# A minibinder interface with YceD

The target was the 23S rRNA accumulation protein YceD from Gammaproteobacteria.

Target sequence: MKQLPEKVALDKAINGQRLYQGQIELCQMTRLVDMLADCEGVVEFSIQFERADRIPGKAQVKVKTNLPLICTISRKRYLMPVDIDSSIGFINDLAYEELLDVGMEASWFEDGYVNLPEIIEDELILIVPDVPFDETVTDGDDSDQQDDNDLPAQKENPFSVLESLKQDLK

Starting binder sequence: SLAEEFFAEVDELKEIMLRYIREQKEKGEYDPEEMMAVYDFFRRDVYRRAKFLRQMGEYEEAEKLFEHIYEAFREVREELQ

Computed backbone of the complex, before any changes:
Amino acid sequence: MKQLPEKVALDKAINGQRLYQGQIELCQMTRLVDMLADCEGVVEFSIQFERADRIPGKAQVKVKTNLPLICTISRKRYLMPVDIDSSIGFINDLAYEELLDVGMEASWFEDGYVNLPEIIEDELILIVPDVPFDETVTDGDDSDQQDDNDLPAQKENPFSVLESLKQDLK
Amino acid sequence: SLAEEFFAEVDELKEIMLRYIREQKEKGEYDPEEMMAVYDFFRRDVYRRAKFLRQMGEYEEAEKLFEHIYEAFREVREELQ
Repeated sequence: MKQLPEKVALDKAINGQRLYQGQIELCQMTRLVDMLADCEGVVEFSIQFERADRIPGKAQVKVKTNLPLICTISRKRYLMPVDIDSSIGFINDLAYEELLDVGMEASWFEDGYVNLPEIIEDELILIVPDVPFDETVTDGDDSDQQDDNDLPAQKENPFSVLESLKQDLK
Repeated sequence: SLAEEFFAEVDELKEIMLRYIREQKEKGEYDPEEMMAVYDFFRRDVYRRAKFLRQMGEYEEAEKLFEHIYEAFREVREELQ
């Protein structure tokens, strides 16, 4: 297991278009493990730093792992597969948030440095469900899901509702 | 302070979502799967605020905000049932 640097000068990583990749043991992610059943496993990652036009910088972050969780229904340990491919925009002023590309996740940086293990851990923390549910526990009722022809294409894209509610917030 | 602004955003978002859910139920247009997607999106959005506080070094305020988000969104989730 290679150690991932905890203090990287953002401008150098961006200008060098640096790529960081490897594996981290799940147990090393102390904030994340409090949300899990245990800390067994490894996290595979890559972080590709890129130049950005309107913000201080960006990165493409890929994370693959299996998160051990306790199913709320069965009360049994299960593994939730995670395959993240996120575009992250680095900001140090809230005014930059409106300049992020659609779908880009904001990440704050202070004094020109970023912490790479924390970037990965934060992505995983954001994906952990409030109510873990092992989808393999459901048996016998797939026909009820398939019979619902009320599932129009609009349901797969709730973005218009999200945008409306987001505007009301601001 | 910035932390005070983030706490207020969570409270406002909770009230907006509760209002929207109740209005959809009154109209007979309530769709639980759509609202769970909206719920998850906004939960992640406000967790980003707690992440920002932590990245700024405001560790105590970040932890308080995480707990506040959890409580606020639990209320929304109870309304989703």

Every structure described here, and every gain, loss or tie in binding, was computed rather than measured.

## Contacts along binder helices 1 and 2

When it came to V38→T with K51→E, both in binder helix 2, predicted binding got far worse. V38 had rested against the target's V161 and L162, while K51 had formed a salt bridge with target E105, hydrogen-bonded to the A106 backbone and lain against D122. The variant could not be placed reliably on the target. Glutamate was probably repelled by that acidic neighbourhood, although the more polar threonine may also have cost something.

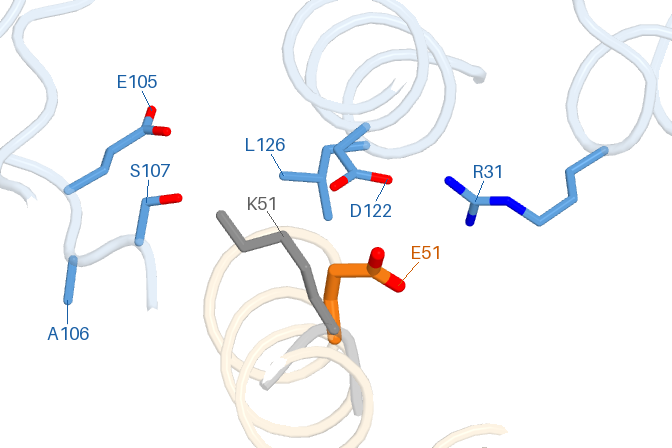
K51→E near target E105, A106 and D122, with the old side chain gray, the new one orange and target residues blue. In every panel, a dashed line is a polar contact in that particular model; the text counts only contacts that most of the models share.

The pair I16→V and M56→E came next, and modelled binding worsened greatly. In helix 1, I16 had met the target's L165, D168 and L169; in helix 2, M56 had leaned on target W108. No dependable complex emerged. Shortening one nonpolar side chain and charging the other could each have weakened hydrophobic packing.

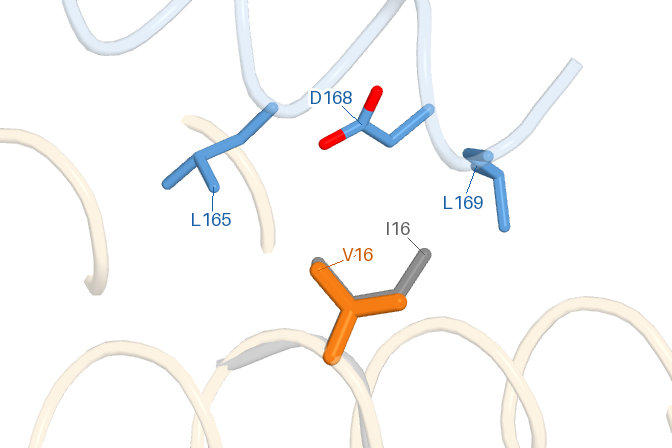
I16→V, laid onto the incumbent's pose, beside target L165, D168 and L169.

The variant with F6→L and Y39→E was predicted to be a far worse binder than the incumbent, still the starting design. F6 in helix 1 had touched target L94, and Y39 in helix 2 had hydrogen-bonded to target D130. The new binding geometry was uncertain, but replacing a hydrogen-bond donor with a carboxylate beside an aspartate was a plausible source of harm.

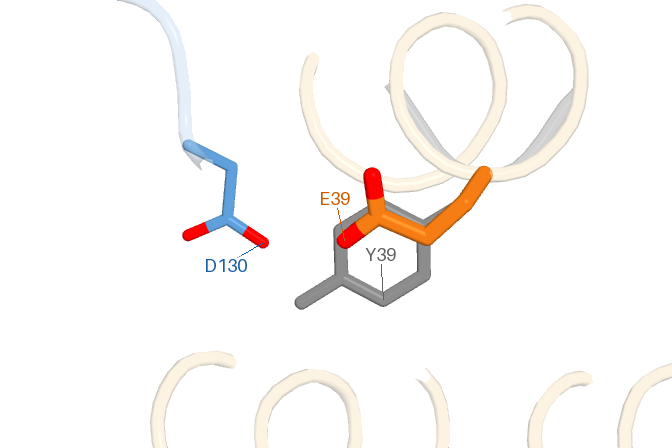
Y39→E beside target D130.

## Around the target's L94 and W108

In terms of computed binding, F6→Y made the binder superior to the incumbent. Unlike phenylalanine, which had touched target L94, tyrosine held no consistent target contact. Elsewhere, binder R48 gained contact with target L126, while binder R49 and R54 lost their salt bridges to target E97 and E118, respectively. These changes did not readily explain the gain. The edit was carried forward.

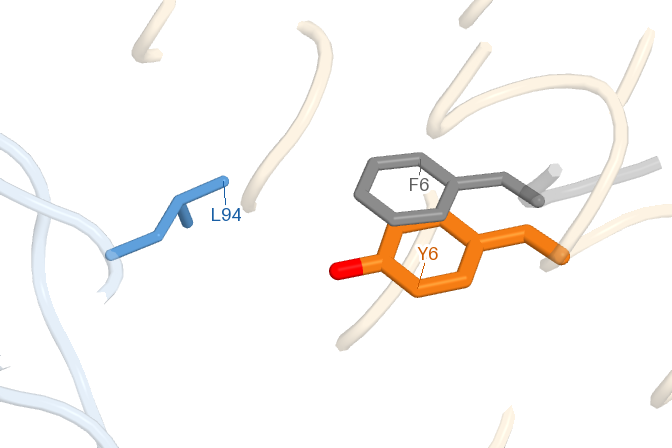
F6→Y beside target L94.

With F52→K in helix 2, predicted binding got worse. The phenyl ring had nestled among the target's I91, L94, A106 and W108. Lysine kept only W108 from that group and added a salt bridge to target E97. The new ion pair apparently could not repay the lost packing, as often happens when a flexible, charged chain replaces a broad ring on a nonpolar patch.

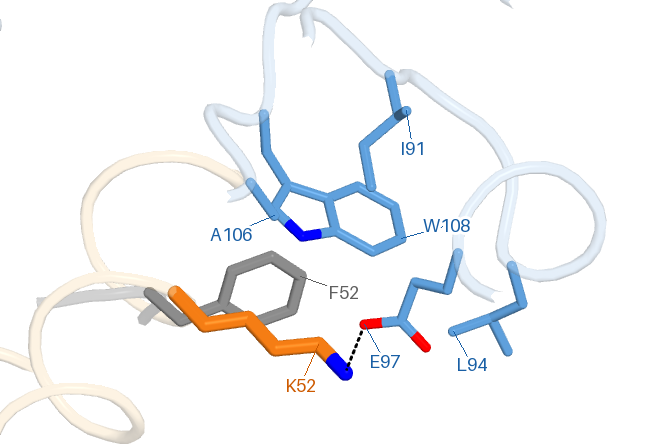
F52→K among target I91, L94, E97, A106 and W108.

The next edits were E34→Q and Q55→E in helix 2, and modelled binding worsened sharply. Q34 settled against target V161, which E34 had only grazed. E55 retained contact with target W108 and its backbone but lost glutamine's hydrogen bond to S107. Binder K51 also lost its salt bridge to target E105, and binder R54 its packing against target R31. Glutamate lacks glutamine's donor group and adds negative charge, which may explain the decline, though neither edit was isolated.

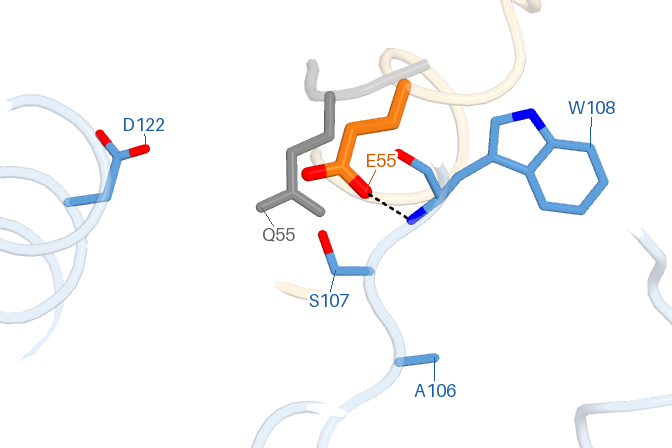
Q55→E near target A106, S107, W108 and D122.

The variant carrying R54→E and Q55→E was computed to be a much poorer binder than the incumbent. R54 had lain against target R31 despite their like charges, and Q55 had hydrogen-bonded to target S107 and the W108 backbone. No reliable arrangement was found. Any attraction to R31 may have been outweighed by placing adjacent carboxylates near the target's E118 and D122.

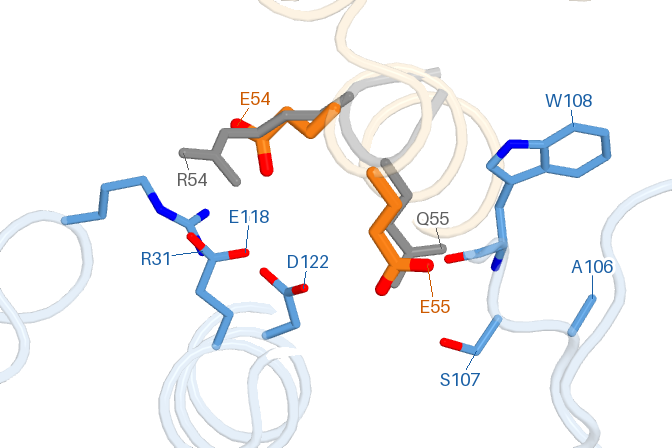
R54→E and Q55→E, laid onto the incumbent's pose, near target R31, S107, W108, E118 and D122.

## Along the target from D122 to D130

For predicted binding, Q24→K in helix 1 with F73→I in helix 3 made the binder superior to the incumbent. Neither original residue had engaged the target consistently, whereas K24 brushed target E156 and I73 lay against target D130. The binder shifted: its R43 gained a hydrogen bond to the target's L126 backbone, its Y47 one to target D122, and its R48 a salt bridge to target E97. Some packing against target L162 was lost. The benefit may have come from this reseating, and both edits were kept.

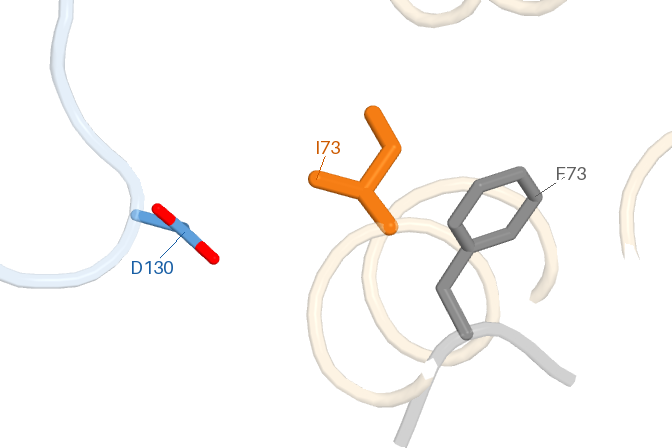
F73→I beside target D130.

When it came to Y39→R with K51→S, computed binding got much worse. In the incumbent, Y39 had hydrogen-bonded to target D130, and K51 had reached the target's A106 backbone and D122. The variant's placement was unresolved. Arginine might seem a good partner for aspartate, but it lacks tyrosine's rigid shape, and serine was probably too short to stand in for lysine.

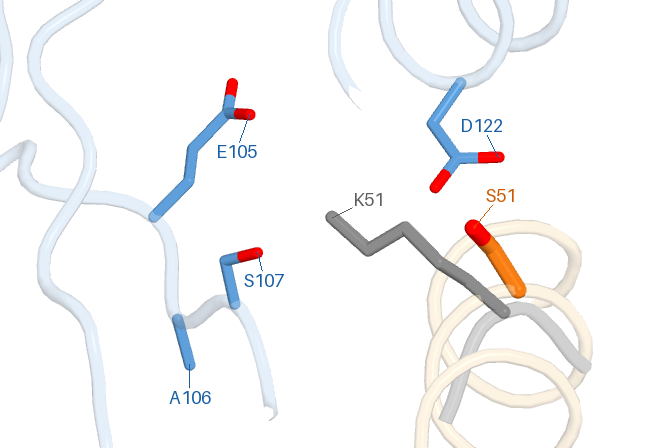
K51→S near target E105, A106, S107 and D122.

The edits Y47→F and K51→E followed, and predicted binding worsened greatly, with no trustworthy complex to inspect. Binder Y47, in helix 2, had covered target I125 and L126 and hydrogen-bonded to D122. Phenylalanine removed the hydroxyl, while glutamate at binder position 51 put a negative charge near that same aspartate. Every variant lacking K51 had fared badly, though always with a second edit present.

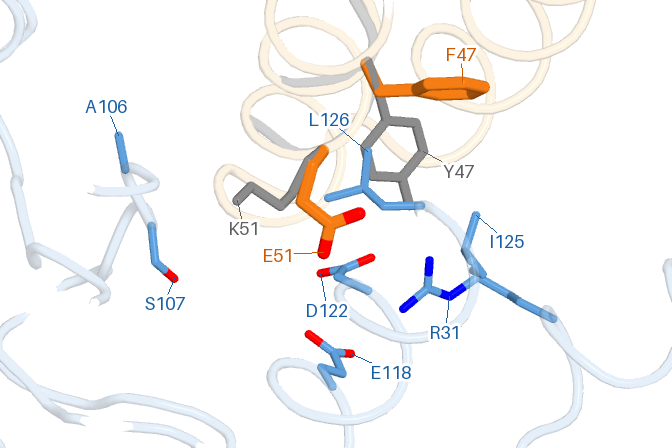
Y47→F and K51→E, laid onto the incumbent's pose, near target A106, D122, I125 and L126.

The D40→E variant was predicted to be a worse binder than the incumbent. This helix 2 position had no lasting target contact with either acid, and binder R43 even gained a hydrogen bond to the target's V128 backbone. The contacts left the decline unexplained.

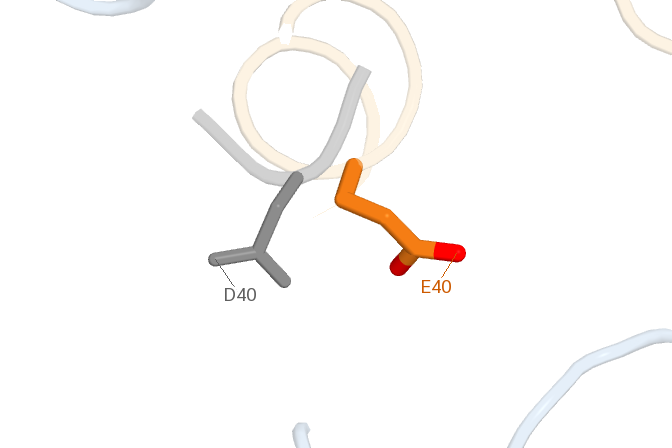
D40→E, with no target residue close enough to be drawn.

## The middle of binder helix 2 and the flanking helices

In terms of modelled binding, D45→K in helix 2 with Y70→L in helix 3 put the binder ahead of the incumbent. D45 had formed a salt bridge with target K166, whereas K45 only skimmed target E97 and L169. L70 gave up tyrosine's faint contact with target D130. As the binder shifted, its F41 reached target L165, its R43 hydrogen-bonded to the target's V128 backbone, and its R49 paired with target E97, although its Y47 let go of target D122 and I125. The new contacts presumably outweighed the losses. Both edits were carried forward.

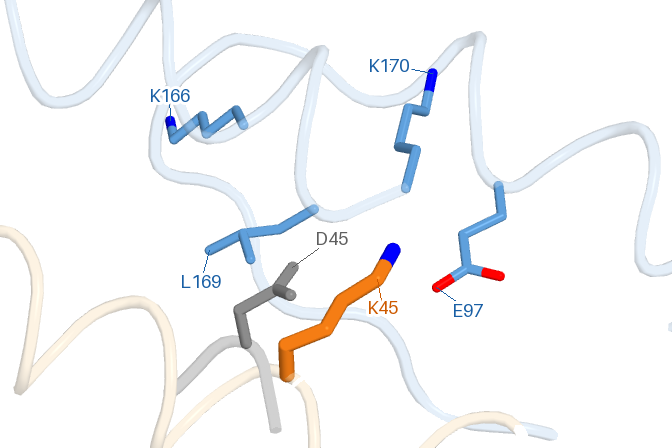
D45→K near target E97, K166, L169 and K170.

With R44→N in helix 2, predicted binding got far worse. Arginine had lain against target L126, which the shorter asparagine scarcely reached. The binder moved, its R43 replacing its R77 as the salt-bridge partner of target D130 and its F41 leaving target L165. Arginine's long chain probably served as a packing surface, and its charge may also have suited this acidic target.

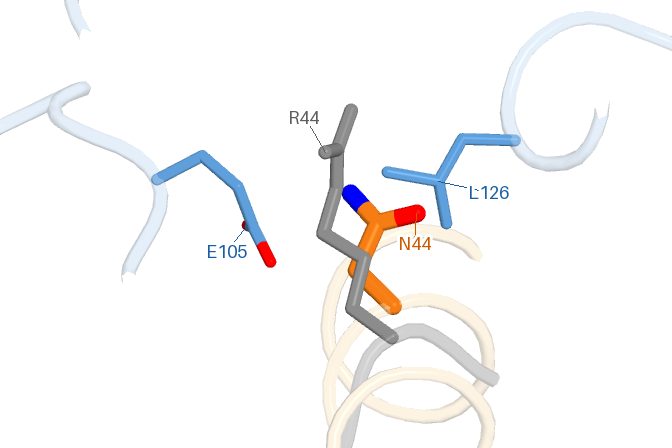
R44→N near target E105 and L126.

The next edit was I21→V in helix 1, and computed binding held about level. Neither side chain kept in touch with the target, so trimming a carbon there apparently mattered little. The incumbent stayed, with I21.

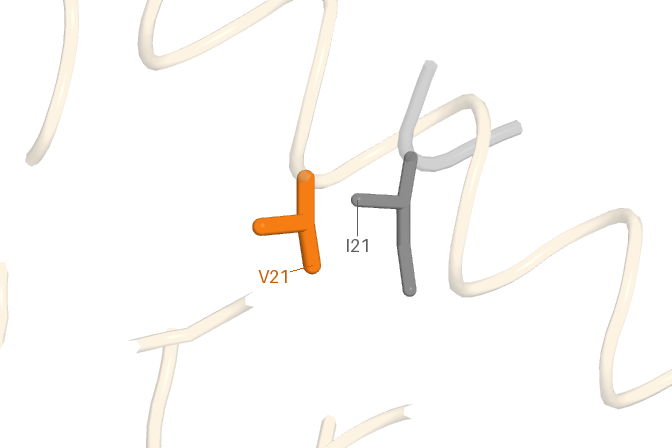
I21→V, with no target residue near enough to be shown.

## Aromatic and charged positions in binder helices 2 and 3

The variant combining F52→K and Q55→E was modelled as a far worse binder than the incumbent. F52 had covered the target's I91, L94 and A106 through W108, and Q55 had hydrogen-bonded to target S107 and W108. No convincing bound arrangement remained. As the earlier substitutions at these positions suggested, charged side chains seemed poor replacements for the ring and the amide.

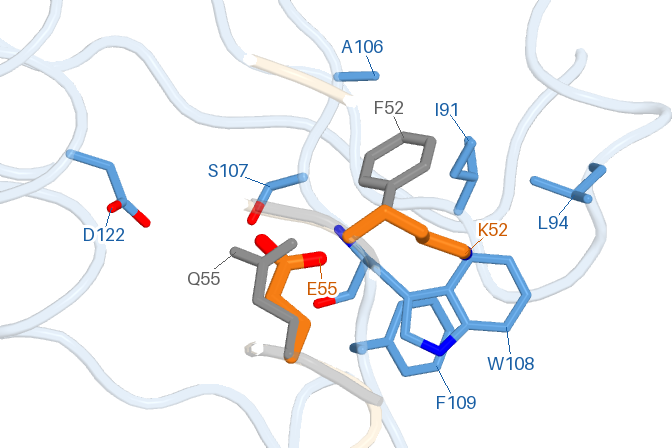
F52→K and Q55→E, laid onto the incumbent's pose, near target I91, L94, A106, S107 and W108.

For predicted binding, F41→M with F66→K made the binder far inferior to the incumbent. F41 in helix 2 had fitted against L162, L165, K166 and L169 on a target helix, and F66 in helix 3 against target I125. The variant could not be positioned with confidence. Flexible methionine may have filled the leucine-rich surface less well, and lysine was probably a poor match for isoleucine, but their effects could not be separated.

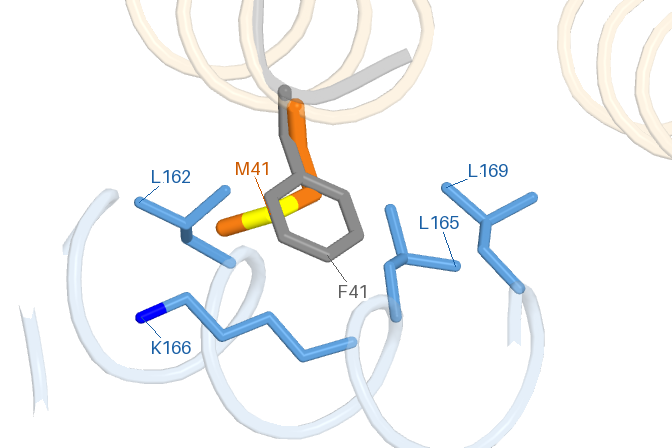
F41→M, laid onto the incumbent's pose, against target L162, L165, K166 and L169.

When it came to D40→E, now on an incumbent carrying K45 and L70, predicted binding stayed about where it was. Again neither acid made a persistent target contact, and the edit was not kept. Its earlier cost may have depended on the surrounding sequence or the binder's seating.

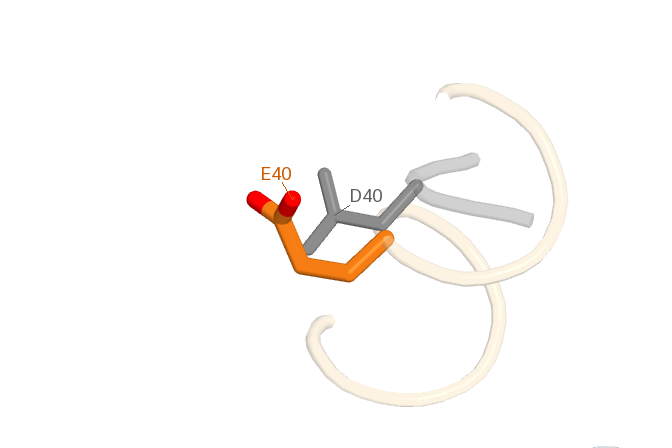
D40→E, with no target residue within drawing distance.

The edit R54→E was then made alone, and modelled binding worsened greatly. Although close to target R31, arginine had formed salt bridges with target E118 and D122; glutamate held no stable contact. The binder shifted and gained contacts with target L94, E97 and P158, but its R48 lost salt bridges to target E97 and E105, and its F41 left target L165. The nearby acids appeared to matter more than the neighbouring positive charge.

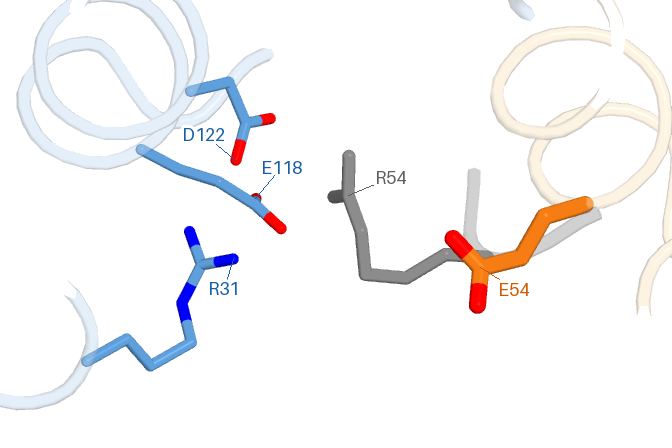
R54→E near target R31, E118 and D122.

## The interface as a whole

The best design carried F6→Y, Q24→K, D45→K, Y70→L and F73→I. It was predicted to bind far better than the starting design, with a confidently modelled interface.

Final binder sequence: SLAEEYFAEVDELKEIMLRYIREKKEKGEYDPEEMMAVYDFFRRKVYRRAKFLRQMGEYEEAEKLFEHILEAIREVREELQ

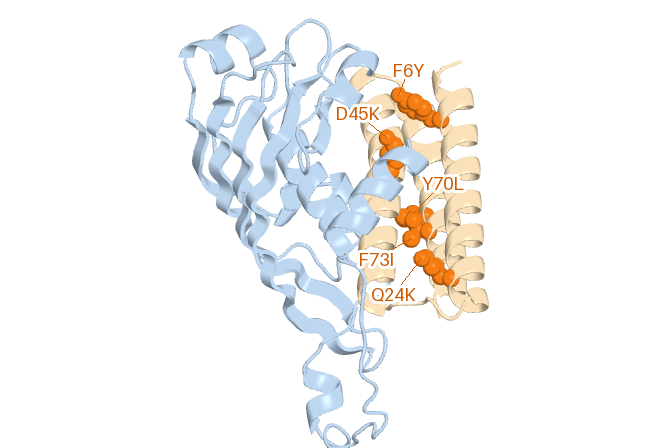
The final complex, with the target pale blue, the binder pale orange and side chains that differ from the start as orange spheres.

The predictions favored a binder whose helix 2 offered long, positive side chains to the target's acids: R48 and R49 toward target E97, R48 and K51 toward E105, and R54 toward E118 and D122. They also favored aromatic F52 on the target's I91, L94 and W108 patch, and the reach of R44 to target L126. Single edits supported binder R44, F52 and R54 most directly.

Paired edits suggested keeping the binder's K51, a neutral amide at Q55 for target S107 and W108, a hydrogen-bond donor at Y39 for target D130, and large nonpolar rings at F41 and F66 for the target's leucine-rich helix and I125. Predicted gains came from peripheral positions and coincided with rearranged contacts elsewhere. The changes to avoid were acids facing the target's acidic surface, charges on its nonpolar patches, and shorter side chains at the central contacts.